A leucine, the first of three in a row, lies in a loop at the binding site studied here. It belongs to a LON peptidase substrate-binding domain-containing protein from Nitrobacteraceae, whose sequence below may represent a single domain. The binder is a helical miniprotein of 88 residues. All structures and outcomes described here are computed, and none is measured.

Target sequence: MPINAEYRGPGDLPEVIPVFPLPGALLLPRGQMPLNIFEPRYLSLVDDSLRDGHRLIGMIQPDFSHSRDEAKPALFRVGCVGRITQLAEAGDGRYILELTGISRFKVIEELTVLTAYRQCKVDYFPYLDDFTARK

Starting binder: SVEERLKDALEEVFDFLKDLAKESGKEEYSKELFPQVIEIYFFLLALKNIGVSEEDFEKIVKVEEEKYSGNGLILNILFQFVSVVKNN

Co-folded model of the target and the binder:
């Protein structure tokens, strides 16, 4: 994983990303969002992202109107991918981190995965303008 | 300027909410949320123009949060706009 990642377009982002469905958590391109990670599945998401991922988390709204399973709600089709730009380990195994938004994405499909956290194939091309404001 | 960044943030939120509503079939999101987003924009612009201290800014924003109690999406938008005002 490059230390000084630079995002000039969709080609600099992976097509498959882990997603964090969090009600009310809207991440904007270039916005900053603090997160307190304590659930085991999301601790695993962060660990995997730092080890083999791209330090990226897709923030997306859950849609409870189409699902009665609060543990695995339906997902809205638009989200925003953020990079982990700050990370601290709390003494009890939690993470306190900051996401910096990169680009909006459209969900193409949710993948069937063995991880406890969800993963989606996504499309960044509808939101190319999210990249141009970084000059 | 803070005013320019806040206007850019307003436009980005409108575009995001329109896309979210359109792609998910939730047109009511934009109708219900746009007036509140506009209120937040003008609220923060007014505070910036008055030139309140950082301490007073924090206190006033905390009081305003109660207006949107129970609406996590709007509260998150408020916090994103506050970040724009505070980050020069």
């Amino acid at each position: 994983m490059p230390i000084n990642a630079e995002y000039r377009g969709p080609g600099d982002l992976p097509e498959v990303i882990p997603v964090f469905p969090l009600p009310g958590a809207l991440l904007l391109p270039r916005g900053q969002m603090p997160l307190n990670i304590f659930e085991p599945r999301y601790l695993s998401l962060v660990d995997d992202s730092l080890r083999d991922g791209h330090r990226l988390i897709g923030m997306i709204q859950p849609d409870f109107s189409h699902s009665r399973d609060e543990a695995k709600p339906a997902l809205f089709r638009v989200g925003c991918v953020g990079r982990i730009t700050q990370l601290a380990e709390a003494g009890d195994g939690r993470y306190i981190l900051e996401l910096t938004g990169i680009s909006r994405f459209k969900v193409i499909e949710e993948l069937t995965v063995l991880t406890a956290y969800r993963q989606c194939k996504v499309d960044y091309f509808p939101y190319l303008d999210d990249f141009t404001a970084r000059k | 300027s803070v005013e320019e960044r806040l206007k850019d943030a307003l436009e980005e939120v409108f575009d995001f909410l329109k896309d979210l509503a359109k792609e998910s079939g939730k047109e009511e999101y934009s109708k219900e949320l746009f007036p509140q987003v506009i209120e937040i924009y003008f609220f923060l612009l007014a505070l910036k123009n008055i030139g309140v201290s950082e301490e007073d800014f924090e206190k006033i924003v905390k009081v305003e949060e109660e207006k949107y109690s129970g609406n996590g999406l709007i509260l998150n938008i408020l916090f994103q706009f506050v970040s724009v005002v505070k980050n020069n």

Initially, binder helix 1 lies along the target's Val78, Gly79, Cys80 and Arg104, while helix 4 meets the loop containing Leu26 and Leu28. Each step edits the incumbent, meaning the best binder so far, and is judged against it.

## Step 1: Leu78→Gly

The binder's Leu78, in helix 4, has no persistent contact with the target. Replacing it with glycine scores below the starting design, and the complex can no longer be modelled with confidence. Glycine probably weakens the helix or leaves a cavity in the binder's fold. Leucine stays.

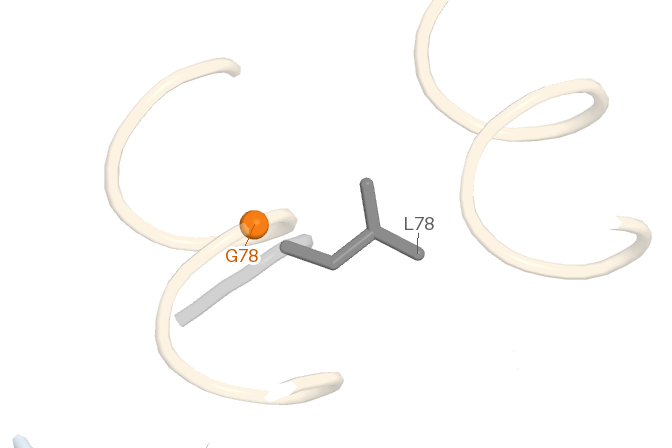
Leu78→Gly, with no target residue near enough to draw; close-ups show the old side chain in gray, the new in orange and target residues in blue. Throughout, dashed lines are the polar contacts of just the one model drawn; the text follows the consensus of the predictions, so the two can differ.

## Step 2: Glu12→Ile

Glu12, in binder helix 1, forms a salt bridge with the target's Arg30. The isoleucine variant outperforms the start in silico and becomes the incumbent. Ile12 rests against the target's Pro29 and Arg104, while binder Asp8 pairs with Arg30 and Arg134. Binder Glu23 loses some contacts, but the gain plausibly comes from covering nonpolar surface while keeping Arg30 paired.

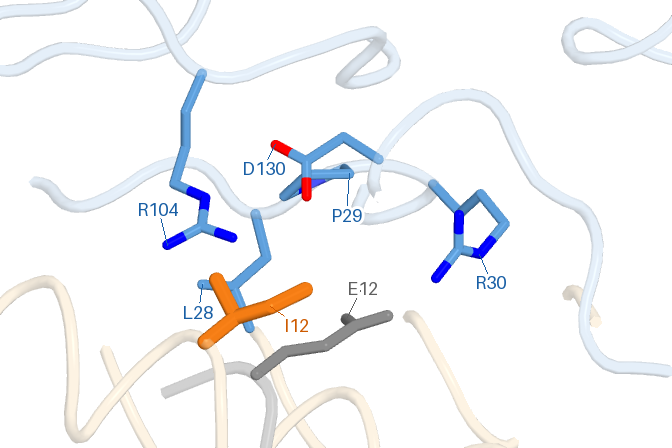
Glu12→Ile with target Leu28, Pro29, Arg30, Arg104 and Asp130.

## Step 3: Val84→Ile

Val84, in binder helix 4, makes no steady contact with the target. Isoleucine is predicted to be tolerated, without advantage, so valine remains. The longer side chain only grazes the target's Pro29, Arg30 and Gly31, probably too lightly to help, and binder Asp8 loses its bridge to Arg30.

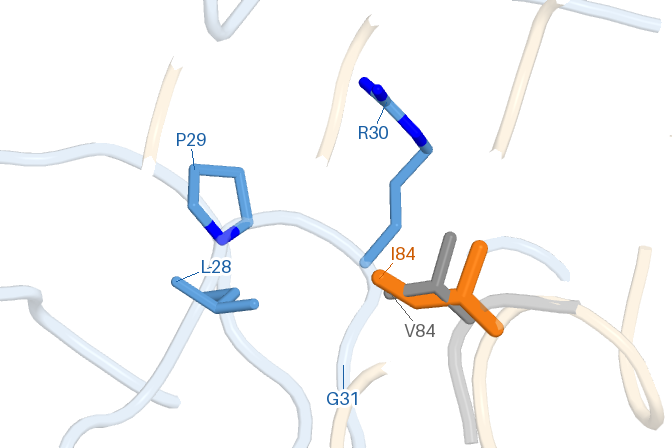
Val84→Ile beside target Leu28, Pro29, Arg30 and Gly31.

## Step 4: Gln80→Met

The binder's Gln80, in helix 4, lies against the target's Leu28 and hydrogen-bonds to the backbone of Leu28 and Gln32. Methionine scores below the incumbent and is discarded. No reliable binding arrangement emerges. Methionine has a similar reach but lacks the amide, which suggests that the backbone bonds help position this helix.

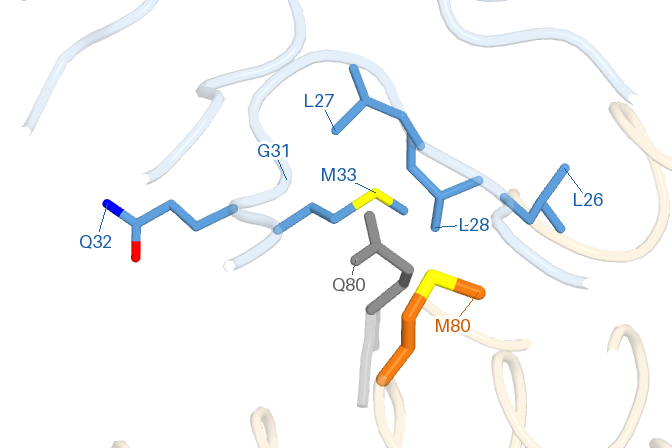
Gln80→Met among target Leu26, Leu27, Leu28 and Gln32.

## Step 5: Arg5→Gln

Arg5, early in binder helix 1, brushes the target's Lys135. With glutamine the design scores level with the incumbent, which is retained. Gln5 has no lasting target contact, so the position appears peripheral. Elsewhere, binder Gln80 trades its bond to the target's Gln32 for one to Leu26, and binder Ser83 lets go of Gln32.

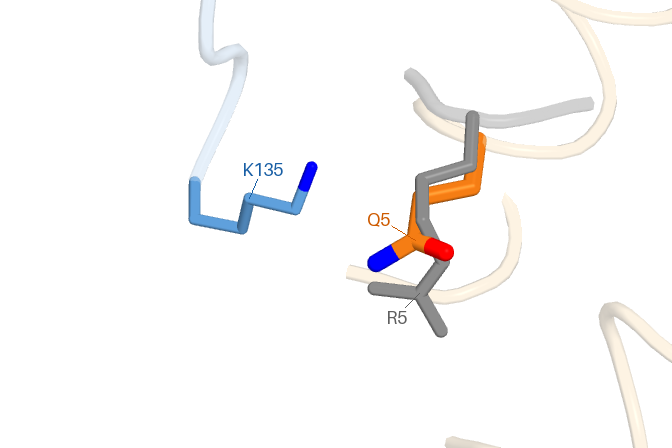
Arg5→Gln near target Lys135.

## Step 6: Lys26→Leu + Gln80→Tyr

The binder's Lys26, in the loop after helix 1, lightly touches the target's Ser65, while Gln80 bonds to the backbone of Leu28 and Gln32. The pair is predicted to be severely damaging and is dropped. The binder's placement becomes uncertain. Losing the Gln80 amide is a plausible cause, as with methionine, but the two edits cannot be separated.

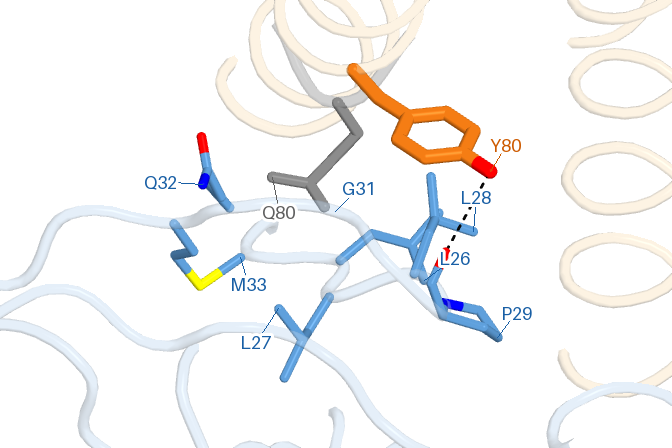
Gln80→Tyr among target Leu26, Leu28, Gly31 and Gln32.

## Step 7: Phe16→Tyr

Phe16, in binder helix 1, nestles among the target's Leu26, Val78, Gly79 and Arg104. Tyrosine scores above the incumbent and is carried forward. The ring keeps those neighbours and adds Leu28, and the residue now hydrogen-bonds to the backbone of target Leu27 and Cys80. The hydroxyl probably satisfies main-chain groups bordering an otherwise nonpolar pocket. Binder Ile12 also reaches Leu28, and binder Asn87 bonds to the Arg30 backbone.

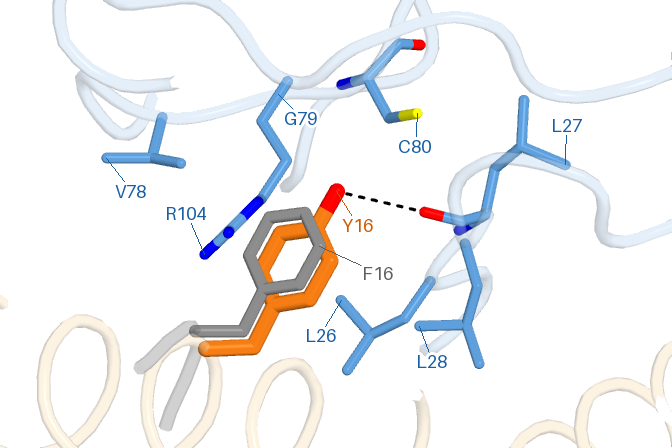
Phe16→Tyr with target Leu26, Leu27, Leu28, Val78, Cys80 and Arg104.

## Step 8: Ser83→Glu

Ser83, in binder helix 4, sits against the target's Gly31 and Gln32 and hydrogen-bonds to the Gln32 backbone. The glutamate variant underperforms in silico and is set aside. Glu83 only skims Gln32, and binder Gln80 and Asn87 lose their bonds to Gln32 and Arg30. A long carboxylate seems a poor substitute for a short hydroxyl so near the target's main chain.

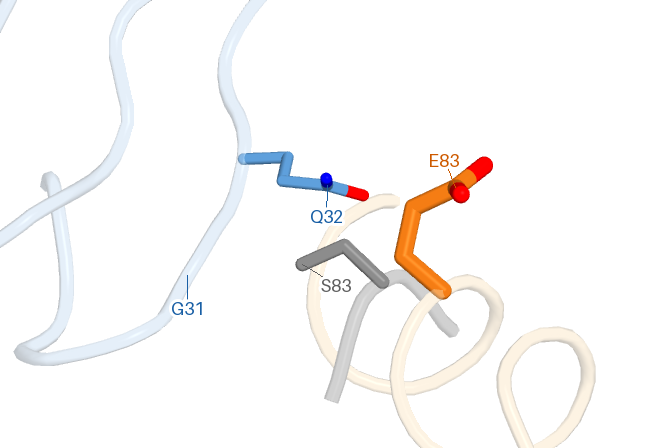
Ser83→Glu beside target Gly31 and Gln32.

## Step 9: Val13→Asp + Leu17→Phe

In binder helix 1, Val13 rests on the target's Leu28, and Leu17 makes glancing contact with Leu26. Together the edits score far below the incumbent, and neither is kept. The model finds no dependable complex. Aspartate would press a charge against leucine, and phenylalanine could crowd the interface, so either or both may be responsible.

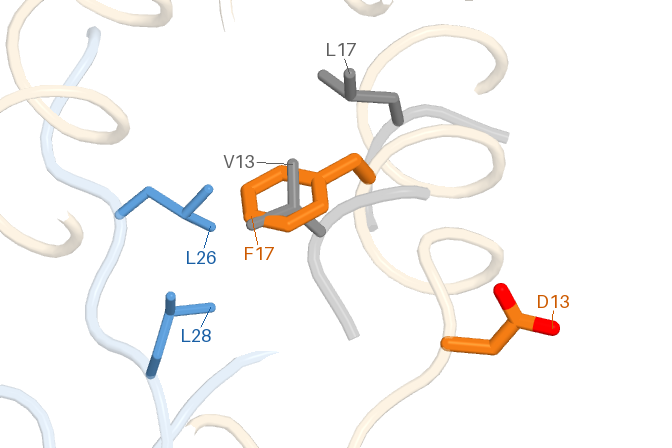
Val13→Asp + Leu17→Phe facing target Leu26 and Leu28.

## Step 10: Asn76→Tyr

The binder's Asn76, in helix 4, contacts the target's Gly24 and Ala25 and hydrogen-bonds to the Leu26 backbone. Tyrosine is predicted to be highly damaging, so asparagine stays. The variant yields no trustworthy docked structure. The helix runs close to the target loop here, and an aromatic ring probably cannot fit while preserving the backbone bond.

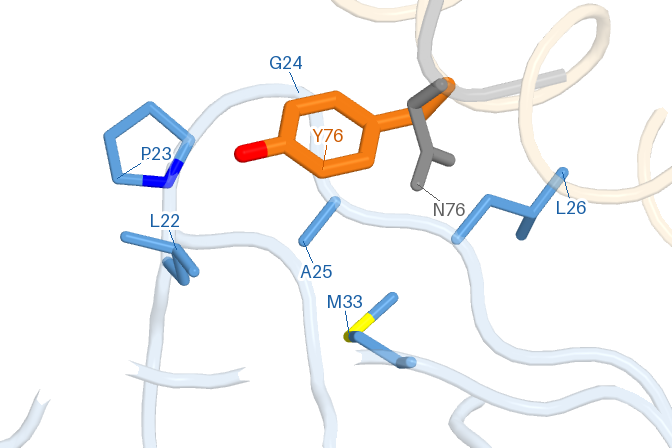
Asn76→Tyr with target Gly24, Ala25, Leu26 and Met33.

## Step 11: Ala9→Lys + Leu73→Ile

Ala9, in binder helix 1, just reaches the target's Leu28, while Leu73, in helix 4, covers Gly24 and Leu26. This combination scores below the incumbent and is not adopted. Lys9 bonds to the backbone of target Pro29, but Ile73 keeps only Gly24, and binder Ile12 loses Leu28. Thinner coverage of the target leucines may explain the decline, though neither edit is isolated here.

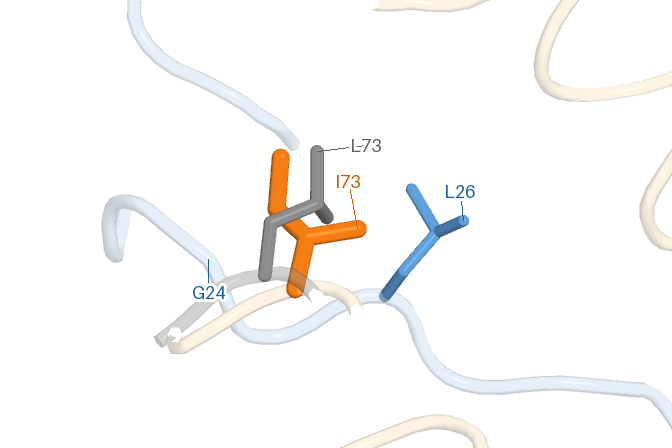
Leu73→Ile beside target Gly24 and Leu26.

## Step 12: Ser83→Ala

This edit removes the hydroxyl from binder Ser83, which contacts the target's Gly31 and bonds to the Gln32 backbone. Alanine underperforms in silico, and serine is retained. Ala83 has no stable target contact, and binder Asp15 loses its salt bridge with Arg104. Taken with the glutamate result, this suggests that the position needs hydrogen bonding at short range, beyond mere smallness.

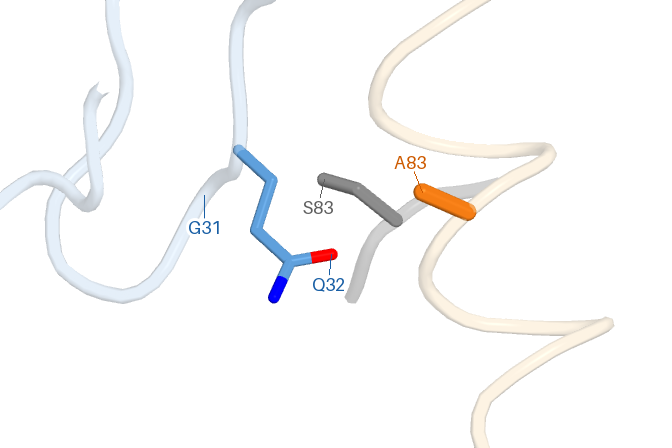
Ser83→Ala beside target Gly31 and Gln32.

## Step 13: Glu23→Gln

Glu23, near the end of binder helix 1, lies on the target's Phe76, forms a salt bridge with Arg77, and has backbone-mediated hydrogen bonds with His66 and Arg77. Glutamine is predicted to be advantageous and joins the incumbent. Gln23 keeps Phe76 and bonds to the target's Asp63 and the backbone of Leu75 and Arg77. An amide can donate hydrogen bonds as well as accept them, which probably suits this acidic, carbonyl-lined spot better than a negative charge.

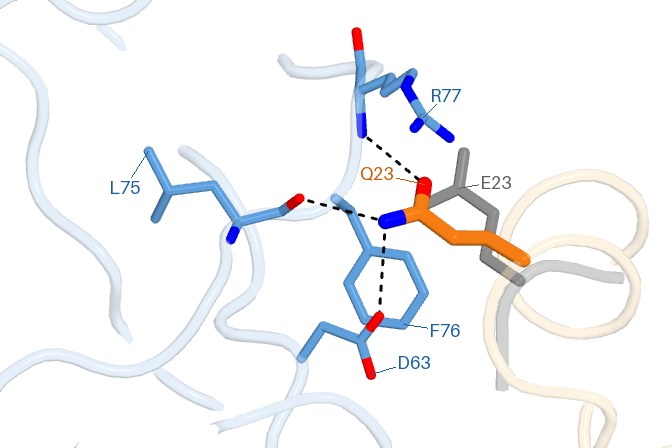
Glu23→Gln with target Asp63, Leu75, Phe76 and Arg77.

## Step 14: Asp19→Glu + Ser30→Val

Asp19, in binder helix 1, makes only marginal contact with the target's Val78 and Tyr127, and Ser30, in helix 2, has no regular target partner. The double edit outperforms the incumbent in silico and replaces it. Glu19 settles against Val78, while Val30 stays out of the interface. The longer acid may improve packing, or valine may stabilize the binder's fold, but neither can be credited alone.

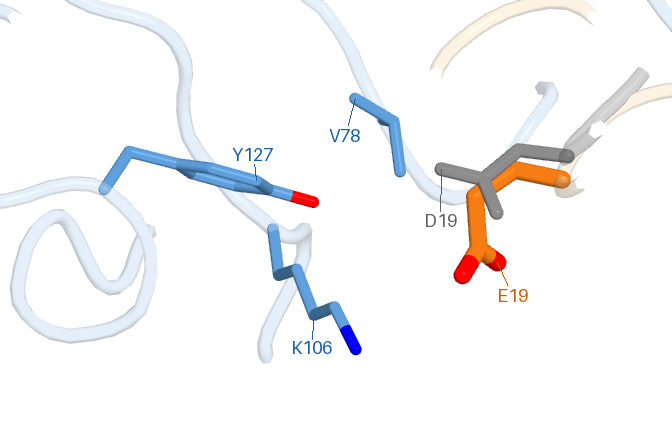
Asp19→Glu near target Val78, Lys106 and Tyr127.

## Step 15: Ala9→Lys

Binder Ala9, at the fringe of the target's Leu28, now changes on its own. Lysine scores far below the incumbent and is rejected. It contacts Leu28 and bonds to the Pro29 backbone, but binder Ile12 loses Leu28, and binder Asn76 and Gln80 no longer lie against Leu26. Despite new contacts elsewhere, the long side chain seems to shift the binder on the leucine loop, which may also explain step 11.

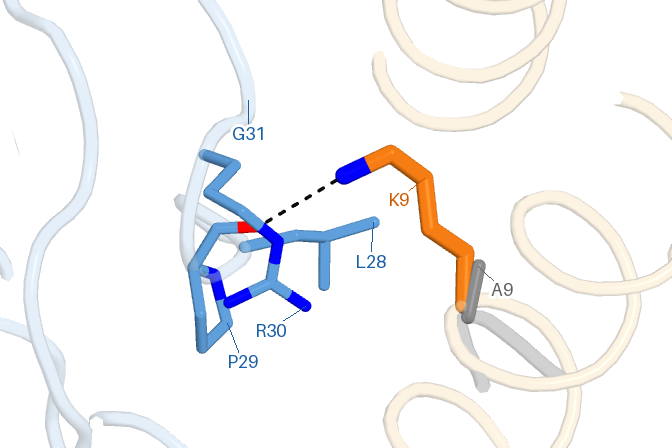
Ala9→Lys with target Leu28, Pro29, Arg30 and Gly31.

## Step 16: Leu44→Phe + Phe81→Leu

Leu44, in binder helix 2, has no consistent target contact, whereas Phe81, in helix 4, leans on the target's Leu28. The pair is predicted to be damaging, and the incumbent stands. Phe44 remains away from the target, and Leu81 scarcely reaches Leu28. The smaller residue may leave that leucine less covered, although Phe44 could also disturb the binder's fold.

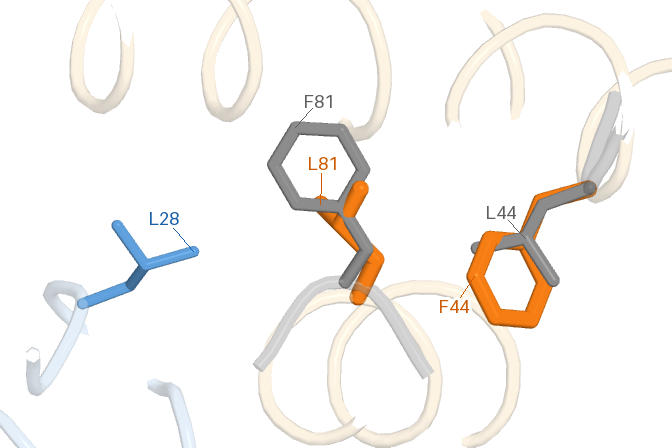
Leu44→Phe + Phe81→Leu, shown with target Leu28.

## Step 17: Asn76→Ser

Binder Asn76 now touches the target's Gly24, Ala25 and Leu26 and bonds to the Leu26 backbone. Serine is predicted to be tolerated, scoring about the same, so asparagine remains. Ser76 preserves the hydrogen bond but gives up the surrounding contacts. Set against tyrosine, this suggests that compact size and the backbone bond matter most here.

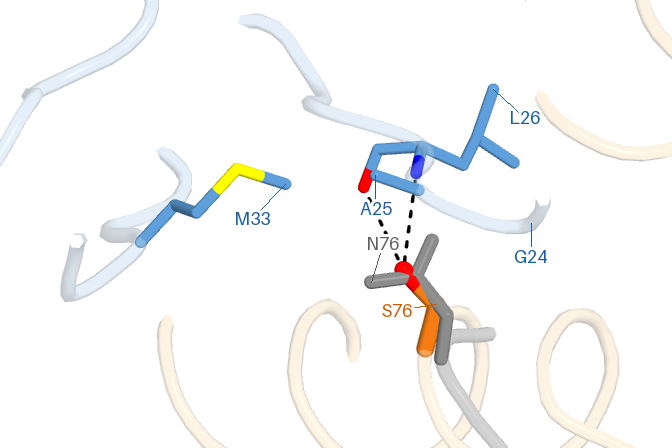
Asn76→Ser with target Gly24, Ala25, Leu26 and Met33.

## What the target wants from a binder

The best design is the incumbent from step 14, carrying Glu12→Ile + Phe16→Tyr + Asp19→Glu + Glu23→Gln + Ser30→Val. It scores far above the start, and its interface is predicted with confidence.

Final binder: SVEERLKDALEIVFDYLKELAKQSGKEEYVKELFPQVIEIYFFLLALKNIGVSEEDFEKIVKVEEEKYSGNGLILNILFQFVSVVKNN

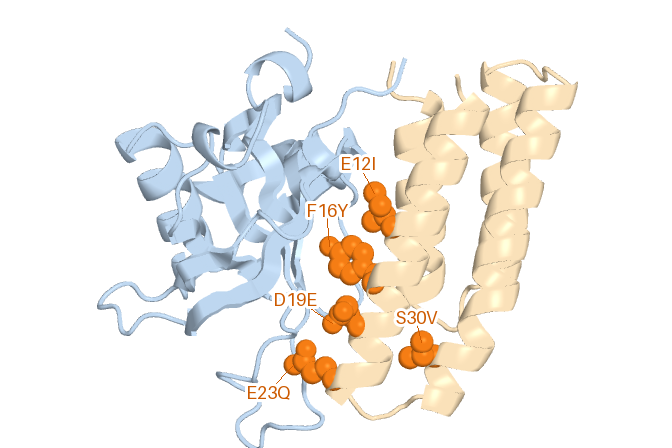
The final complex, with the target in pale blue, the binder in pale orange and side chains that differ from the start as orange spheres.

The predictions favor nonpolar coverage of the target's Leu26 and Leu28, surrounded by hydrogen bonds to its backbone. Binder Ile12, Val13, Phe81 and Val84 gather around Leu28, and Leu73 covers Leu26. Tyr16 serves both purposes, setting its ring against Leu26, Val78 and Arg104 while bonding to the Leu27 backbone.

On helix 4, the models prefer a compact polar residue at binder position 76, glutamine at 80 and serine at 83, all bonding to the target's main chain. On helix 1, they prefer a neutral amide at 23, facing the target's Asp63, Leu75 and Arg77. Binder Asp15 pairs with Arg104, and Glu19 rests on Val78, though their individual contributions are untested.

The predictions disfavor lysine at binder position 9, a bulky ring at 76, loss of the hydrogen-bonding groups of Gln80 or Ser83, and glycine at 78, even though that position makes no steady target contact. A charge at 13 and a smaller side chain at 81 are also suspect, but each was tried only alongside another edit.